Biochemist: The target is an ArnR1-like winged helix-turn-helix domain-containing protein from Nitrosotenuis: MKIENKRQKSRTAARRIDTEVVKRIITILHDDGNEKKTKISLKAHLSYDKCLSYLEWLELMGLIRKENDDQDSELINLTEKGNELYLKYSEDRNSITIEDS

The starting binder is a nanobody: EVQLVESGGGLVQAGGSLGLSCSASGLILEDSLTGWYRQAPGKQREFVARIFFFGLTDYADTVKGRFTISRDNAKNTVYLQMNSLKPEDTAVYYCSSLFSRDAHYWGQGTLVTVSS

This is the structural model for those sequences.
């Protein structure tokens, strides 16, 4: 086996989930309530395909759910756990680290 | 190749403590939903604890206040600290990590025996 320490290198390893993208999507859904996927894509400044990939992952993680409105379209809402994530992000923002913006 | 390797199991007296770890290779645990399940002889596997990628946690009611799940992202390792152990906690403990619909992984398990 290779001698290199993979765990120490993982700090710089590429992550497939961009937490800033997650933060933007969660914030949009909290602030706006339920939303259509196209509007989430526009507000989050994501290509539609990338937005769908994040929404699929968020649904798998139990952070969002899909709901049908009356007739028209699939709406995306936060779950209870999704709201907990939003509150955690808000708490971190309010903990006053100057570098966050 | 993805591997999850549990360690830390063993024999402990009731009221004691034991720490389990789950080290991952081929998978970044920070990006997944990782947790612990346990299976006692003759029983179904049951949920124990899980940690989300953003650090929030869930616990089974039977272990709340006694067990703590945590993650060390630099070591790519998830831990289960088990305190105030009871004989009913005796089981094989499995690490599980859910990354995507097609990527759900399990370790081989580590035996925890709590003697009275």
């Amino acid at each position: 086996m290779k001698i290199e320490n993979k765990r120490q290198k993982s700090r710089t390893a590429a992550r497939r989930i961009d937490t800033e993208v997650v933060k933007r999507i969660i914030t949009i859904l909290h602030d706006d309530g339920n939303e259509k996927k196209t509007k989430i894509s526009l507000k989050a400044h994501l290509s539609y395909d990338k937005c769908l990939s994040y929404l699929e992952w968020l649904e798998l993680m139990g952070l969002i759910r899909k709901e049908n409105d009356d007739q028209d379209s699939e709406l995306i809402n936060l779950t209870e756990k999704g709201n907990e994530l939003y509150l955690k992000y808000s708490e971190d923002r309010n903990s006053i680290t100057i570098e966050d913006s | 190749e993805v591997q999850l390797v549990e360690s830390g199991g063993g024999l402990v007296q009731a009221g004691g403590s034991l720490g389990l770890s789950c080290s991952a290779s081929g998978l970044i645990l920070e990006d997944s939903l990782t947790g612990w399940y346990r299976q006692a002889p003759g029983k179904q596997r049951e949920f124990v604890a899980r940690i989300f990628f953003f650090g929030l946690t869930d616990y089974a009611d039977t272990v709340k206040g006694r067990f703590t799940i945590s993650r060390d992202n630099a070591k790519n390792t998830v831990y289960l600290q088990m305190n105030s152990l009871k004989p009913e906690d005796t089981a094989v403990y499995y690490c599980s990590s859910l990354f995507s619909r097609d990527a759900h992984y399990w370790g081989q398990g580590t035996l925890v025996t709590v003697s009275s």

Structural biologist: Every structure here is modeled, so each effect on binding is a prediction, not a measurement.

Biochemist: Numbering each chain sequentially, what does the binder mutation D31M do?

Structural biologist: Predicted affinity stays about the same. In CDR1, aspartate forms a salt bridge with target R16 and rests against I17. Methionine keeps only the I17 contact, in a shifted pose, so the bridge seems dispensable. The starting design remains our reference.

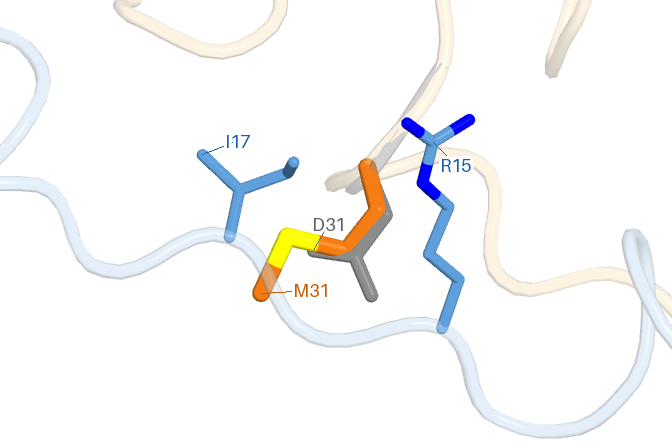
D31M is shown near target R15 and I17, with the old side chain gray, the new one orange and target residues blue. In every panel, a dashed line is a polar contact in that particular model; only those that persist from model to model count as bonds in the text.

Biochemist: What about L56H with R101F?

Structural biologist: That candidate ranks far lower. Originally, L56 in CDR2 lies against target E84 and K88, while R101 in CDR3 pairs with target E56. The mutant has no reliable pose, and neither mutation can be blamed alone.

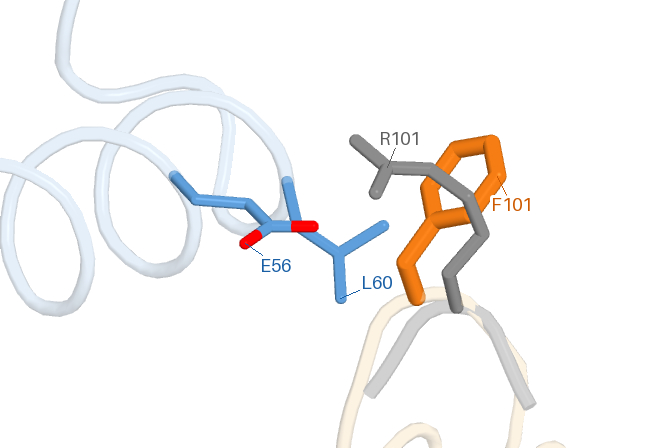
R101F is overlaid on the reference pose beside target E56 and L60.

Biochemist: And E30W with R101I?

Structural biologist: Together they are predicted to weaken binding. E30 in CDR1 has no steady partner to lose, whereas isoleucine cannot reproduce R101's salt bridge to target E56. The bulky tryptophan could also matter, since the new pose is uncertain.

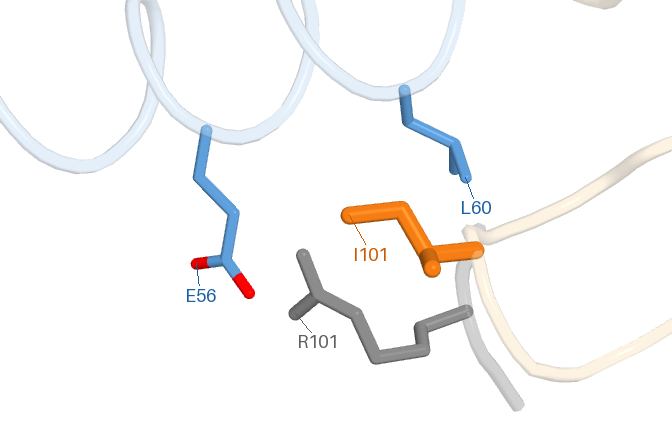
R101I appears on the reference pose with target E56 and L60.

Biochemist: How does E30L with S100W fare?

Structural biologist: It ranks about level with the reference. Position 30 still has no steady contact. In CDR3, S100 only grazes target L60, while tryptophan reaches R15, I17, S53, Y54 and W57. However, the pose shifts and binder R101 loses its bridge to target E56, perhaps offsetting the added packing.

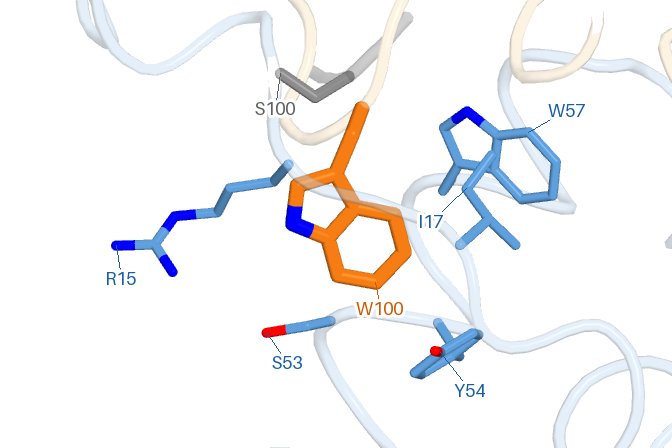
S100W is shown among target R15, I17, S53, Y54 and W57.

Biochemist: What happens with D58K?

Structural biologist: Predicted affinity decreases sharply. D58 in CDR2 forms a salt bridge with K81 on a target helix. The mutant cannot be placed reliably, but lysine probably turns that attraction into repulsion.

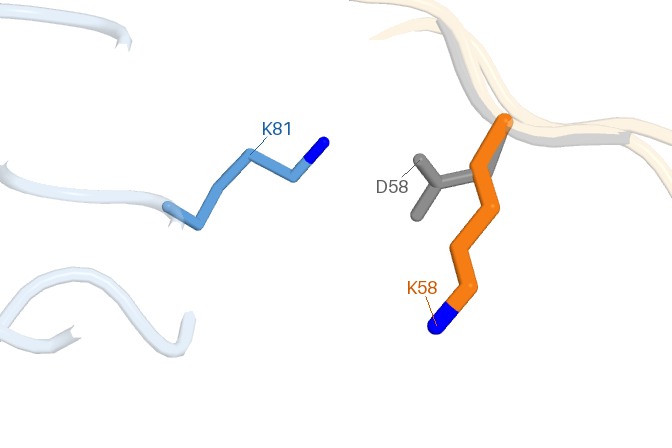
D58K is superimposed on the reference pose near target K81.

Biochemist: And F99D?

Structural biologist: By the model, this candidate is less likely to bind. The CDR3 phenylalanine lies against R16 in a target loop. Aspartate could in principle pair with arginine, but no dependable pose emerges, suggesting that charge cannot replace nonpolar bulk here.

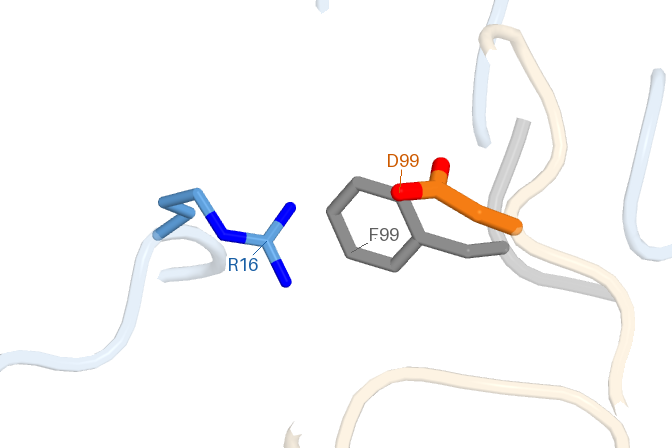
F99D is drawn on the reference pose with target R16.

Biochemist: What about combining D58R and F99M?

Structural biologist: The pair is predicted to destabilize the complex greatly, and its contacts are unresolved. Methionine replaces the ring beside target R16, and arginine puts a positive charge opposite target K81. That echoes D58K, though F99M may contribute.

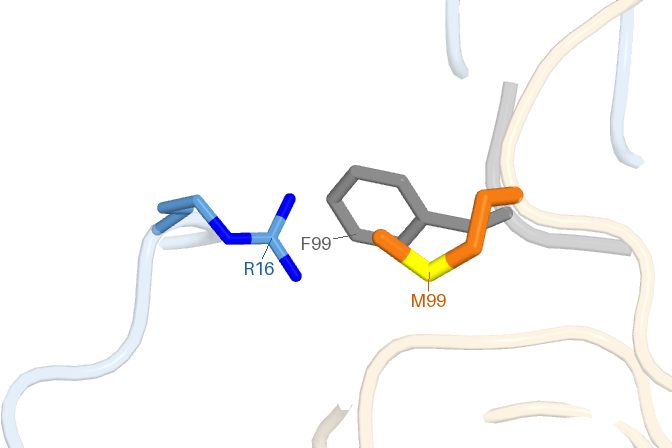
F99M is laid onto the reference pose beside target R16.

Biochemist: How does E30Q compare?

Structural biologist: Its rank is essentially unchanged. Glutamate has no steady contact and glutamine merely brushes target R16, so the charge seems to matter little in this design.

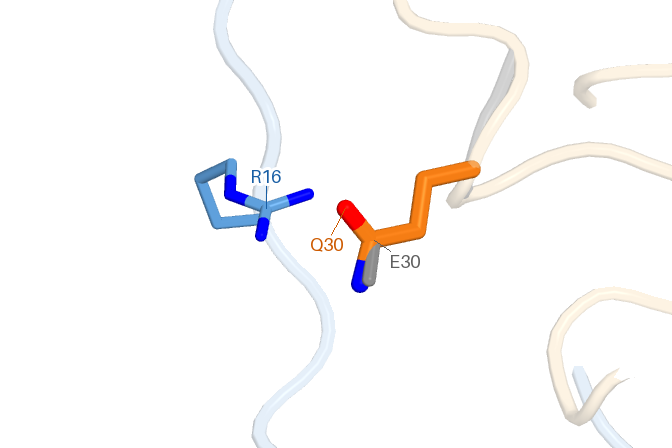
E30Q is shown next to target R16.

Biochemist: And L33Y with F52W?

Structural biologist: Predicted affinity decreases. L33 in CDR1 sits against target M61, and F52 in CDR2 against target K81. Both replacements are larger and might crowd these helical surfaces, but there is no trustworthy pose to confirm it.

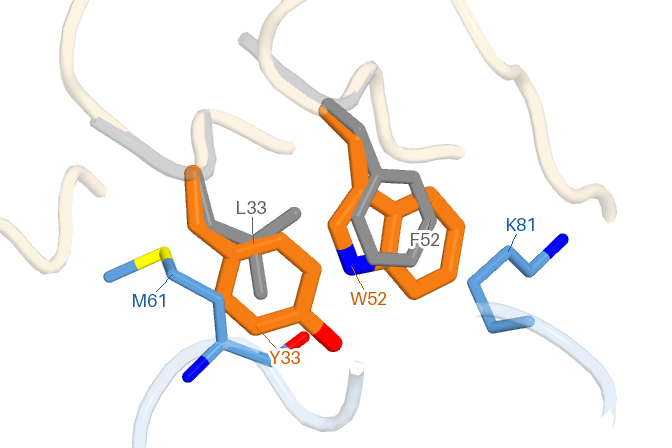
L33Y and F52W are overlaid on the reference pose with target M61 and K81.

Biochemist: What do F54W and F99D do together?

Structural biologist: They rank lower, with no clear pose. In the reference, F54 in CDR2 contacts target L63 and L85, and F99 meets target R16. Since F99D alone also ranks lower, this says little about tryptophan.

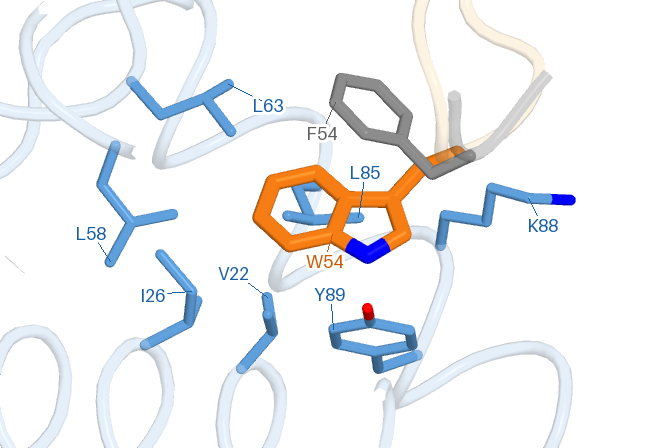
F54W appears on the reference pose amid target residues including V22, L63, L85 and Y89.

Biochemist: And F54N with F99Y?

Structural biologist: This combination is predicted to weaken binding. Asparagine puts a small polar group where a ring meets target L63 and L85, while tyrosine adds a hydroxyl near target R16. Lost hydrophobic packing is plausible, but the pose is uncertain and the effects cannot be separated.

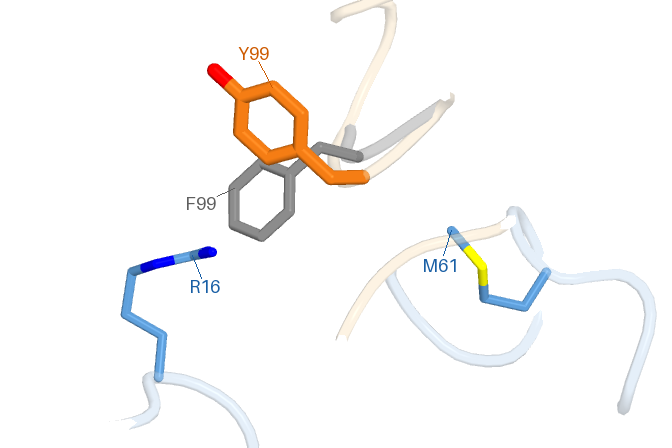
F99Y is placed on the reference pose near target R16 and M61.

Biochemist: What does L98I change?

Structural biologist: Predicted affinity holds about steady. The CDR3 leucine nestles against target L60 and M61, which isoleucine only skims. The pose shifts and binder D31 gains a backbone hydrogen bond with target W57, possibly compensating.

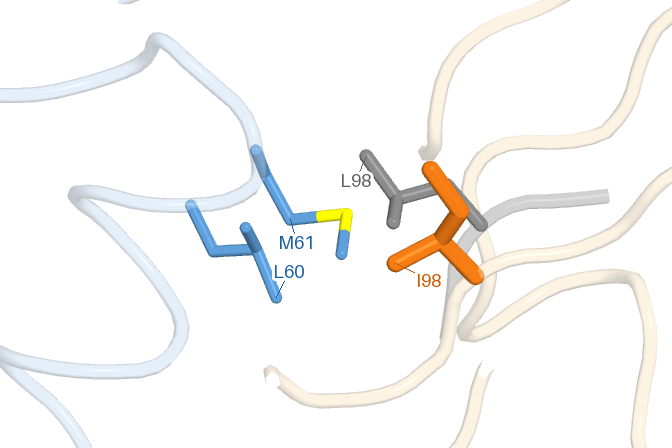
L98I is shown with target L60 and M61.

Biochemist: How about F52D?

Structural biologist: By the model, it is about as likely to bind. Packing against target K81 becomes a salt bridge; lysine offers both a hydrocarbon stem and a charged tip. In the shifted pose, binder D31 and R101 gain backbone hydrogen bonds with target W57 and E56, respectively, and binder F99 meets W57. Meanwhile, binder F53 loses target V22 and binder L56 loses target E84, so the changes may cancel.

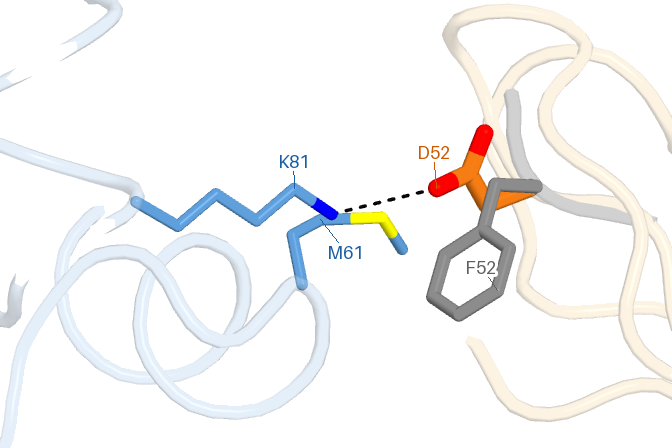
F52D is drawn beside target M61 and K81.

Biochemist: And F99L?

Structural biologist: It ranks about the same. Position 99 trades packing on target R16 for a backbone hydrogen bond with W57, and binder T57 gains one with target K81. Unlike aspartate, leucine is tolerated, which suggests that nonpolar character matters more than the ring.

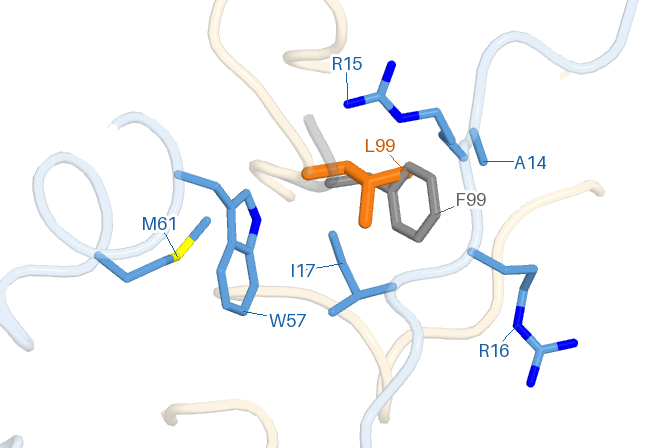
F99L appears with target residues including R16, I17, W57 and M61.

Biochemist: What about F53M with L56D?

Structural biologist: They are predicted to destabilize the complex. F53 in CDR2 normally contacts target V22, W57 and L63, while L56 lies along target E84 and K88. Aspartate might sacrifice packing and repel E84, but without a reliable pose, methionine could equally be responsible.

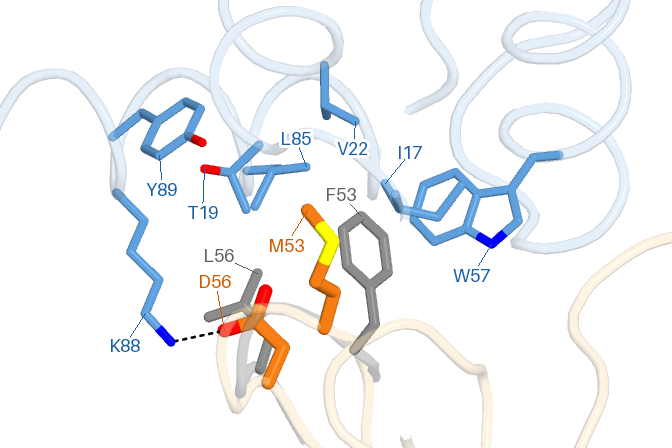
F53M and L56D are shown with target residues including V22, W57, L85 and K88.

Biochemist: How does S32A with G55S fare?

Structural biologist: Predicted affinity increases greatly, and this candidate replaces the starting design as the reference. Neither original residue has a steady contact; now A32 in CDR1 grazes target M61, and S55 in CDR2 grazes target K88. Binder L56 gains packing on target L85, while binder D31 and T57 gain backbone hydrogen bonds with target W57 and K81, respectively. The loops may seat better, though neither mutation can take sole credit.

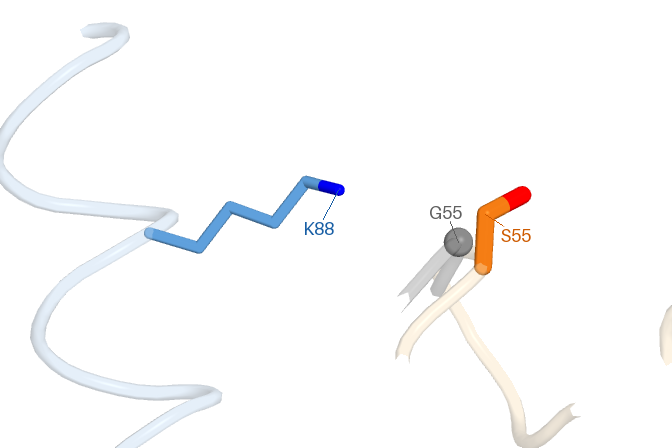
G55S is shown beside target K88.

Biochemist: With those carried forward, what does F53I do?

Structural biologist: It is predicted to strengthen binding greatly and becomes the reference. Beforehand, F53 contacts target I17, T19, V22 and W57; isoleucine contacts T19, W57 and L85. Binder F52, F54 and D58 gain packing on target L63, V22 and K81, respectively, although F54 loses target K88 and binder F99 loses target W57. The smaller, branched side chain may let its neighbors fit more closely.

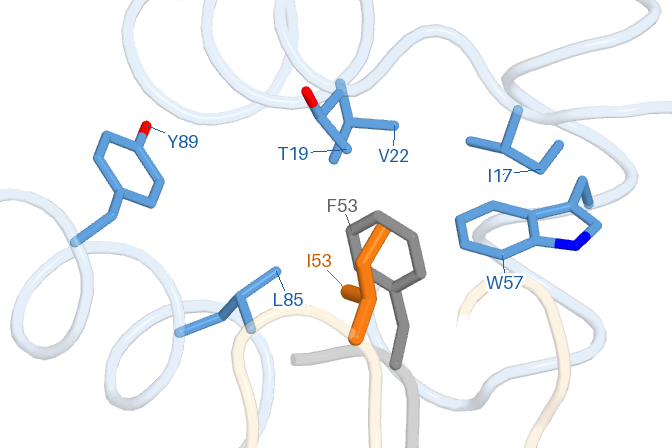
F53I is shown among target I17, T19, V22, W57, L85 and Y89.

Biochemist: Which design is best overall?

Structural biologist: The one carrying S32A, F53I and G55S, which ranks far higher than the start and has a confidently modeled interface: EVQLVESGGGLVQAGGSLGLSCSASGLILEDALTGWYRQAPGKQREFVARIFIFSLTDYADTVKGRFTISRDNAKNTVYLQMNSLKPEDTAVYYCSSLFSRDAHYWGQGTLVTVSS

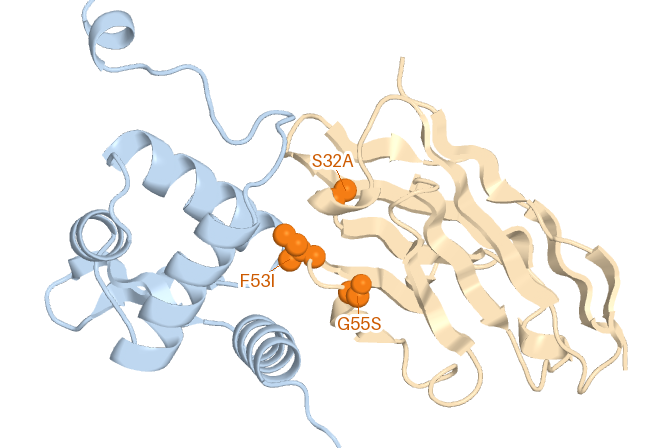
The whole final complex shows the target pale blue and the binder pale orange, with the S32A, F53I and G55S side chains as orange spheres.

Biochemist: So what does this target want from a binder?

Structural biologist: The predictions favor a hydrophobic CDR2 against the target's helices. Binder I53 meets target T19, W57 and L85; binder F54 spans target T19, V22, K23, L85 and Y89; and binder L56 lies along target K81, E84 and L85. They also favor A32 and S55 together, and an acidic residue at binder position 58 facing target K81.

Around that core, nonpolar binder residues L33, L98 and F99 meet target M61, L60 and R15, respectively. Binder E30 and D31 form salt bridges with target R16, and binder R101 with target E59, although positions 30 and 31 tolerate neutral replacements in the starting design.

The clearest things to avoid are a positive charge at binder position 58 and aspartate at 99. Polar replacements at 54 or 56, and enlarging 33 and 52 together, also look unfavorable, but that evidence comes only from paired mutations.